The target is a Fido domain-containing protein from the Terrabacteria group.

Target sequence: MERYSHALELLDAYDHQNMTRPKGNEATYILTYEECRRVIDSMQFADSSSLFGNEKDESFKGSIGAVYQSFGGMDLYPSLEEKAENLLYFITKNYSFTDGNKRIAATIFLYFLDKNNILFQNGVKLINDHTLVALTIMIAESNPEEKEMMISVIMNCLQ

Starting binder sequence: DPTDTIRELAEIIARLYPGRGRIASELIERLYDLADSIESEEDKLRAFASDNGSSSSSFSFSLF

Here is the predicted structure of the unmutated complex.
Amino acid sequence: MERYSHALELLDAYDHQNMTRPKGNEATYILTYEECRRVIDSMQFADSSSLFGNEKDESFKGSIGAVYQSFGGMDLYPSLEEKAENLLYFITKNYSFTDGNKRIAATIFLYFLDKNNILFQNGVKLINDHTLVALTIMIAESNPEEKEMMISVIMNCLQ
Amino acid sequence: DPTDTIRELAEIIARLYPGRGRIASELIERLYDLADSIESEEDKLRAFASDNGSSSSSFSFSLF
């Protein structure tokens, strides 16, 4: 937990120099694949494993894109919470990397919450580190038929 | 403790699905078994490290 928290702090300092936050005319910050790749690159720099964060296929880009899908002009995941919980689920389940899948999923999830200004509420983290670790482990071990239960548990932890 | 938190997640599922079907009941059981399995492996690593004079605290992050 401390290792990914430290990497997130480094990334936050770096990205605040180079990023603009969405104006108030959008419901959510639009997280791009390139932005996520920069997060992962920052984690790779801090990690000693040469296998960390190497993508096996195109599925990571697909995971990011899926969160922002719309049909008939309506977002598939219209709320911040729905986007966040599906982001965590997709990255964890798709297992897109040779190493670091759970840590990357957790970090990108926290990054999304931070960019949407909901990571902290009155100075208190919305979700504690132990809960987030446990969620990623549960999701990783889950069967696809259990997705709706996974989403419900994540939503419960965000309230 | 991450294994205690996994058990807490199982309790959340039980609360959200009080009339639970087979899928929910099996998932709850799997989560308890998973937590027990992780604790057993941590206990084995801790015992090994104690025999060799090493700290066992570094093994707690094997979940991550």

Every structure and binding outcome here is a computed prediction, and nothing has been measured.

Problem: Would T5Y with I12G hurt the binder's grip on the target?

Solution: Yes, binding is predicted to weaken. In the starting binder's first helix, Thr5 rests on the target's Ala134, and Ile12 on its Val153 and Asn156. The mutant cannot be placed reliably. Tyrosine may be too bulky, or glycine may remove packing and loosen the helix. The starting design remains the current lead.

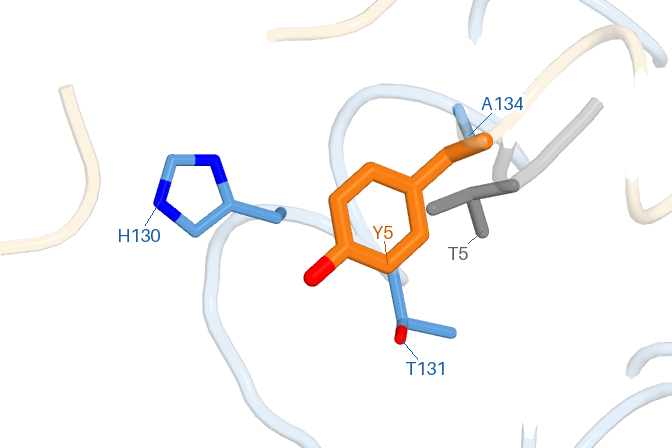
T5Y beside the target's His130, Thr131 and Ala134, with the old side chain gray, the new one orange and target residues blue. In every panel, a dashed line is a polar contact in that particular model; the text follows the consensus of the predictions, so the two can differ.

Problem: Is L16N with I23F an upgrade?

Solution: No, it is a large predicted downgrade. Leu16, in the binder's first helix, touches the target's Ser152 and Val153, while Ile23, in the second, meets the target's Glu145 and Met149. No dependable pose emerges for the mutant. Asparagine gives up a greasy surface and phenylalanine adds a rigid ring, so either swap could be responsible.

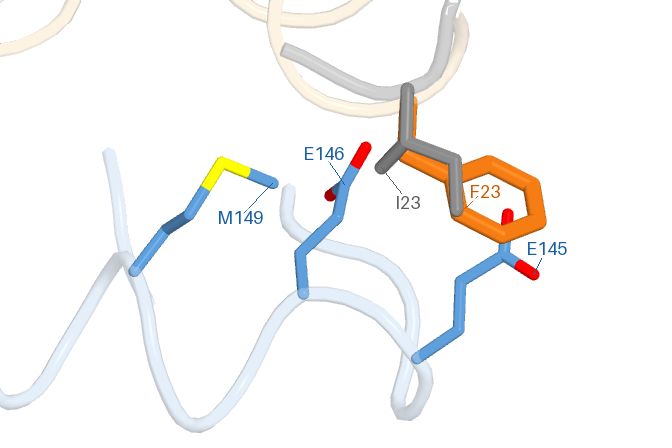
I23F near the target's Glu145, Glu146 and Met149, with the mutant laid onto the earlier pose.

Problem: Is L16W harmful or helpful?

Solution: Very harmful, according to the prediction. The binder's Leu16 fits against the target's Ser152 and Val153, but with tryptophan there the binding arrangement becomes uncertain. Both side chains are hydrophobic, which suggests that the trouble is the size and shape of the double ring.

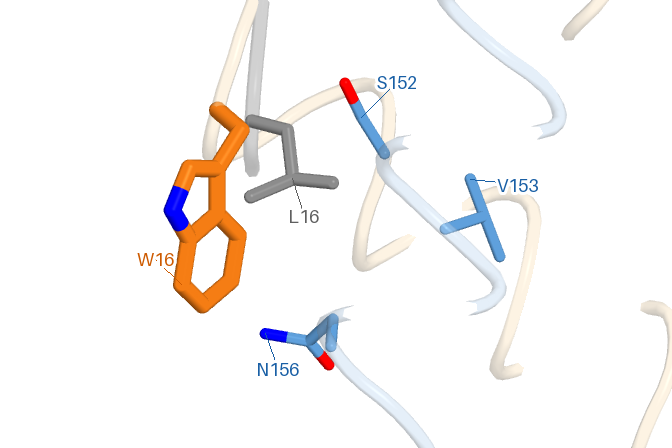
L16W beside the target's Ser152, Val153 and Asn156.

Problem: Comment on whether Y17L with A24L favours or disfavours binding.

Solution: The pair strongly disfavours predicted binding. Tyr17, in a binder loop, lies on the target's Met149 and hydrogen-bonds to its Ser152. Ala24, in the binder's second helix, also touches Met149. Leucine cannot make that hydrogen bond and needs more room than alanine. Either could explain why the mutant finds no convincing placement.

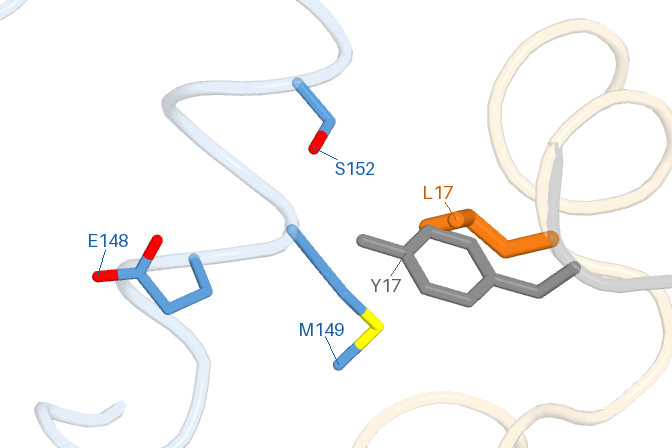
Y17L near the target's Glu148, Met149 and Ser152, with the mutant laid onto the earlier pose.

Problem: Is the mutant carrying S57E and F64L a stronger binder than the current lead?

Solution: Yes, it is predicted to be stronger. At the binder's tail, Phe64 contacts the target's Lys102, Arg103, Ala106 and Val133. Leu64 keeps these partners except Ala106 and adds Thr136, so a smaller, more flexible hydrophobic group may settle better here. Position 57, in the third helix, makes no lasting contact as serine or glutamate, though glutamate could help by stabilising the helix. Neither swap can be credited alone, and both enter the current lead.

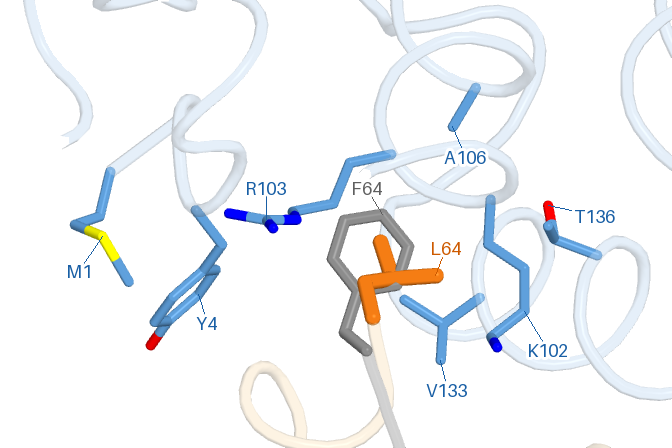
F64L among target residues including Lys102, Arg103, Ala106, Val133 and Thr136.

Problem: Rank R30H against the current lead: which binds more strongly?

Solution: The current lead, by a wide predicted margin. From the binder's second helix, Arg30 forms a salt bridge with the target's Glu146 and a hydrogen bond to the backbone of its Glu141. Histidine is shorter and mostly uncharged, so it probably cannot maintain these links, and the mutant has no trustworthy pose.

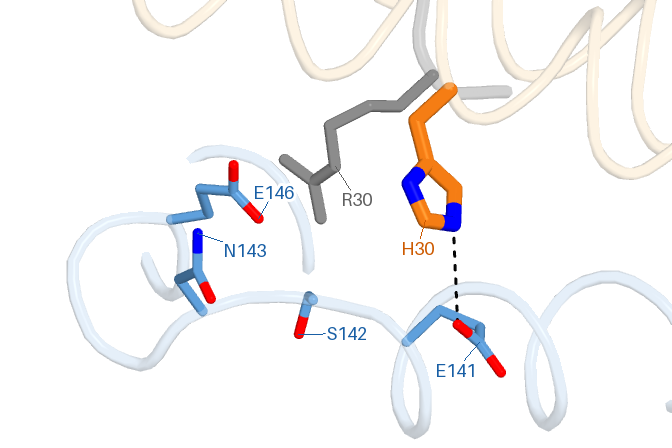
R30H beside the target's Glu141, Ser142, Asn143 and Glu146.

Problem: Would I12L hurt the binder's grip?

Solution: No, predicted binding holds about steady. The binder's Ile12 touches the target's Val153 and Asn156, whereas Leu12 keeps only Val153. A similarly sized hydrophobic side chain seems sufficient, and the Asn156 contact looks dispensable. The current lead retains isoleucine.

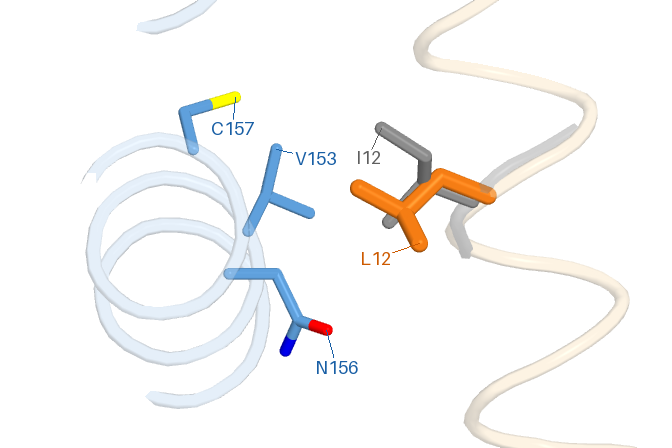
I12L beside the target's Val153, Asn156 and Cys157.

Problem: Is I13N with Y17H an upgrade?

Solution: No, the prediction is a steep downgrade, with no reliable placement. Ile13, in the binder's first helix, covers the target's Val153, a poor partner for polar asparagine. Histidine keeps a ring at binder position 17 but may not reach the target's Ser152 or cover its Met149 as tyrosine does. The two effects cannot be separated.

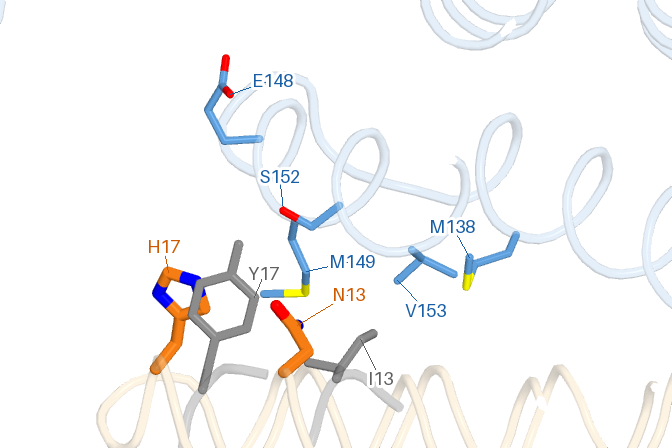
Y17H and I13N near the target's Met138, Glu148, Met149, Ser152 and Val153.

Problem: Is I12T with R30K harmful or helpful?

Solution: Severely harmful, the modelling suggests, and the mutant's position on the target is unclear. Threonine offers the target's Val153 less hydrophobic surface than the binder's Ile12 does. Lysine preserves the charge of the binder's Arg30 but lacks its broad, forked tip, which may be needed to engage the target's Glu146 and Glu141 backbone together. Either swap, or both, could cause the loss.

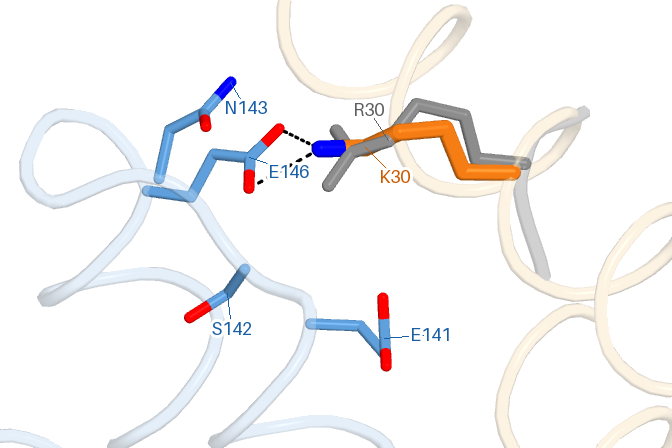
R30K beside the target's Glu141, Ser142, Asn143 and Glu146.

Problem: Comment on whether L63E favours or disfavours binding.

Solution: It disfavours binding in the model. Leu63, in the binder's third helix, leans on the target's Ile137, while Glu63 finds no steady partner. The binder's Ile6 picks up Ile137, but its Leu64 loses the target's Arg103 and Thr136, and its Asp1 loses a backbone hydrogen bond to the target's His130. A charge at this hydrophobic spot seems to unsettle both ends of the binder.

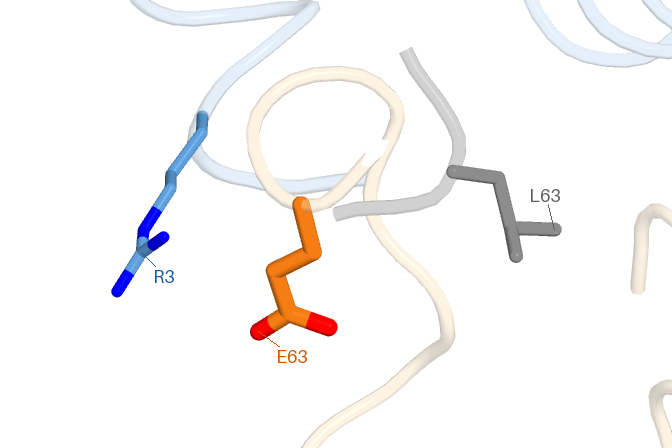
L63E near the target's Arg3, with the old binder laid onto the new pose.

Problem: Is the P2I mutant a stronger binder than the current lead?

Solution: Yes, it is computed to be stronger. At the start of the binder's first helix, Pro2 touches the target's His130 and Val133. Ile2 keeps both and also reaches Ala134. The added hydrophobic packing apparently outweighs losing the backbone hydrogen bond between the binder's Asp1 and the target's His130. P2I joins the current lead.

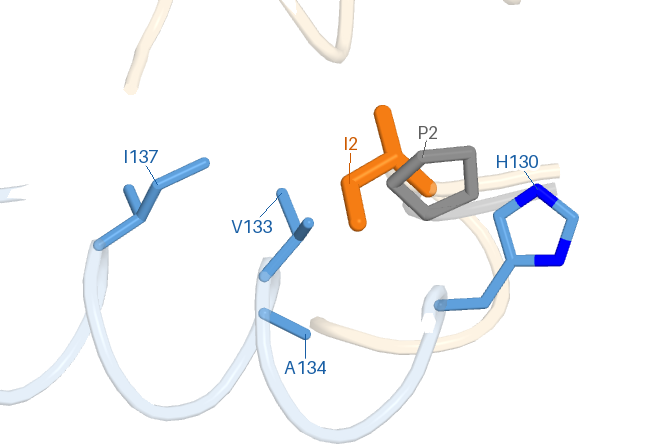
P2I beside the target's His130, Val133, Ala134 and Ile137.

Problem: Rank L27V with L31W against the current lead: which binds more strongly?

Solution: The current lead is expected to bind far more strongly. In the binder's second helix, Leu27 touches the target's Glu146, Met149 and Met150, and the shorter valine loses Met150. Leu31 meets the target's Met138, and tryptophan extends this to Met150 and Val153.

Elsewhere, the binder's Ile13 gains the target's Met149 while its Ile23 loses it. The binder's Thr5 also leaves the target's Ala134, and its Arg30 no longer hydrogen-bonds to the target's Glu141. The pair may shift the helices, so that new contacts come at the expense of better ones.

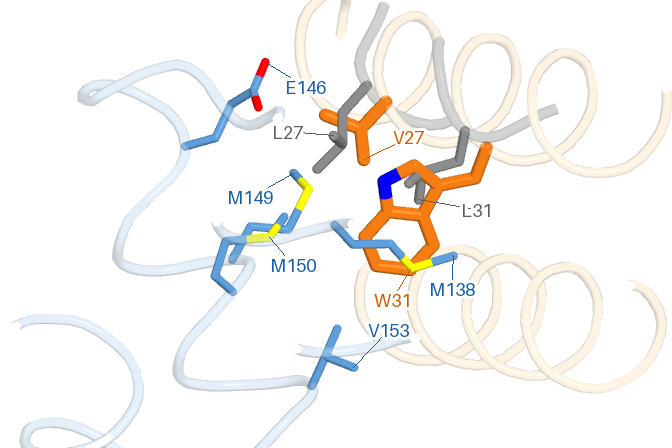
L27V and L31W among the target's Met138, Glu146, Met149, Met150 and Val153.

Problem: Would A24L alone hurt the binder's grip?

Solution: Yes, predicted binding weakens sharply, and no credible pose remains. The binder's Ala24 lies close to the target's Met149 in the starting complex, and leucine probably crowds that residue or the binder's own helices. This swap could account for the earlier loss with Y17L, leaving the effect of Y17L itself unknown.

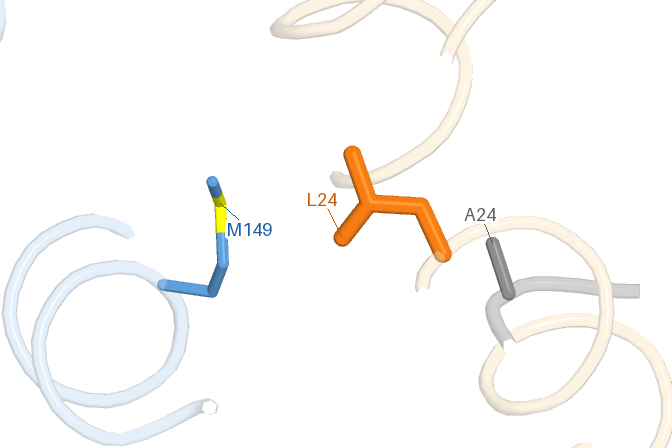
A24L beside the target's Met149.

Problem: Is L9E with L63E an upgrade?

Solution: No, it is a major predicted downgrade, without a well-defined pose. Leu9, in the binder's first helix, nestles among the target's Ala134, Leu135 and Met138, where burying a charge should be costly. The binder's Leu63 has no steady contact in the current lead, although L63E alone has already proved unfavourable in the model. The larger drop here suggests that Glu9 adds damage of its own.

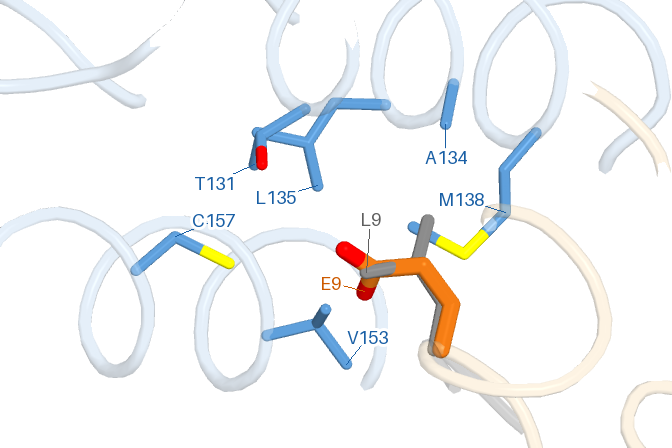
L9E near target residues including Ala134, Leu135 and Met138, with the mutant laid onto the earlier pose.

Problem: Is L16W with L63W harmful or helpful?

Solution: Very harmful, by prediction, and the mutant cannot be positioned with any certainty. Tryptophan again replaces the binder's Leu16 against the target's Ser152 and Val153, a swap that causes a large loss by itself. A second tryptophan, replacing the binder's loosely engaged Leu63, brings no rescue, and its own effect remains unclear.

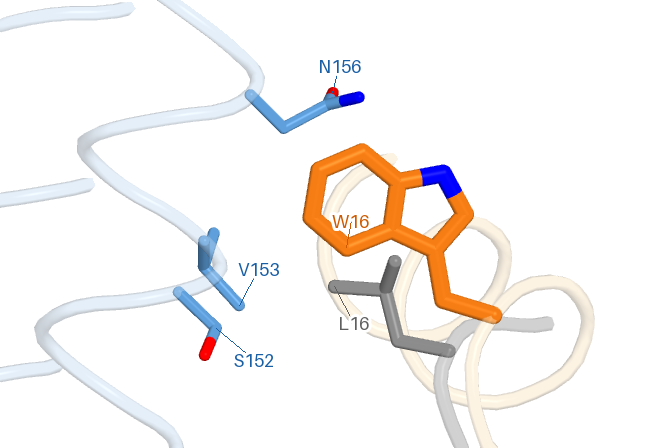
L16W next to the target's Ser152, Val153 and Asn156.

Problem: Comment on whether I23N favours or disfavours binding.

Solution: It does neither in the prediction. The binder's Ile23 rests on the target's Met149, which Asn23 only grazes, and the binder's Leu27 loses contact with the target's Glu146. These contacts seem to matter little, perhaps because other binder residues still cover Met149. The current lead keeps Ile23.

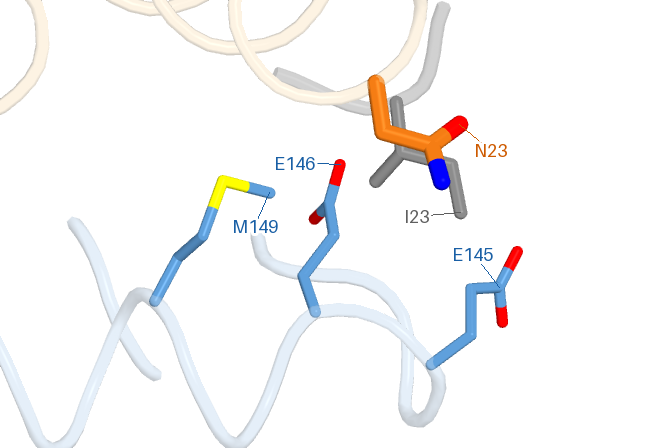
I23N beside the target's Glu145, Glu146 and Met149.

Problem: Is the mutant carrying E41L and S60L a stronger binder than the current lead?

Solution: Yes, modelled binding is stronger. In the binder's third helix, Ser60 has no lasting partner, whereas Leu60 reaches the target's Asp129, His130 and Val133. The binder's Thr5 also gains contact with that histidine. Position 41, in the second helix, makes no steady target contact before or after. The packing around Leu60 is the likelier explanation, though neither swap is tested alone. Both pass into the current lead.

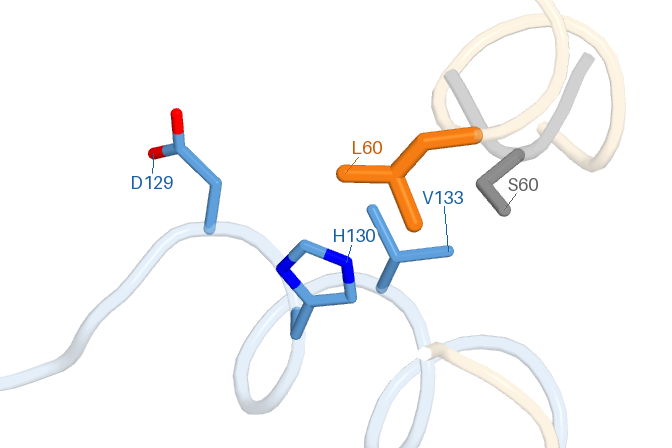
S60L beside the target's Asp129, His130 and Val133, with the old binder laid onto the new pose.

Problem: Rank S56E with S58D against the current lead: which binds more strongly?

Solution: Neither, as their predicted binding looks about equivalent. In the binder's third helix, Glu56 brushes the target's His130 where serine has no steady contact, and Asp58 gives up serine's faint touch on the target's Tyr4. The binder's Glu57 also comes near the target's like-charged Asp129. These seem to be marginal changes at the rim, and neither swap is kept.

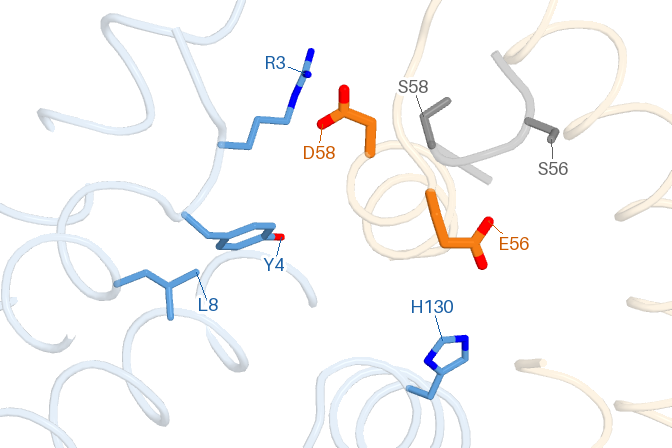
S58D and S56E near the target's Arg3, Tyr4, Leu8 and His130.

The best design overall carries P2I, E41L, S57E, S60L and F64L. It is predicted to bind far better than the starting design, with a confidently modelled interface.

Final binder sequence: DITDTIRELAEIIARLYPGRGRIASELIERLYDLADSIESLEDKLRAFASDNGSSSESFLFSLL

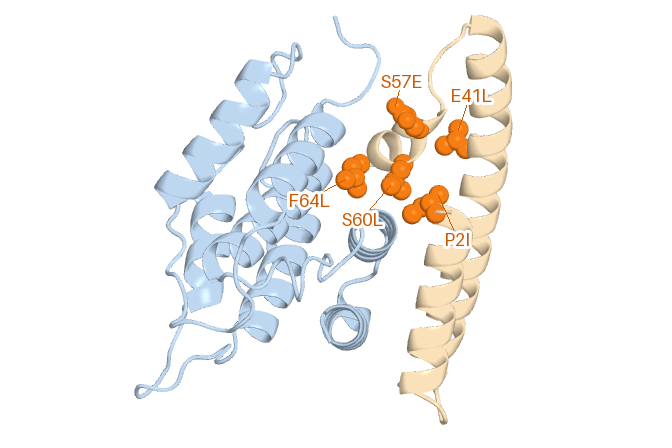
The final complex, with the target pale blue, the binder pale orange and side chains that differ from the start shown as orange spheres.

For this target, the predictions favour closely fitted hydrophobic side chains. The binder's Leu9 and Leu31 cover the target's Met138, its Ile12, Ile13 and Leu16 gather around the target's Val153, and its Leu27 lies on the target's Met149 and Met150. The binder's polar anchors are Arg30, linking to the target's Glu146 and Glu141 backbone, and Tyr17, bonding to the target's Ser152, though the tyrosine is never changed alone.

The predicted gains accompany aliphatic side chains at binder positions 2, 60 and 64, which join the binder's Phe61 and Leu63 around the target's Val133. Binder position 12 tolerates leucine and position 23 asparagine, while extra acids at 56 and 58 bring no benefit. The predictions argue against added bulk at 16 or 24, histidine at 30 and glutamate at 63. Less certainly, because these swaps come in pairs, they also discourage polar or charged residues at 9 and 13, and reshaping 27 and 31 together.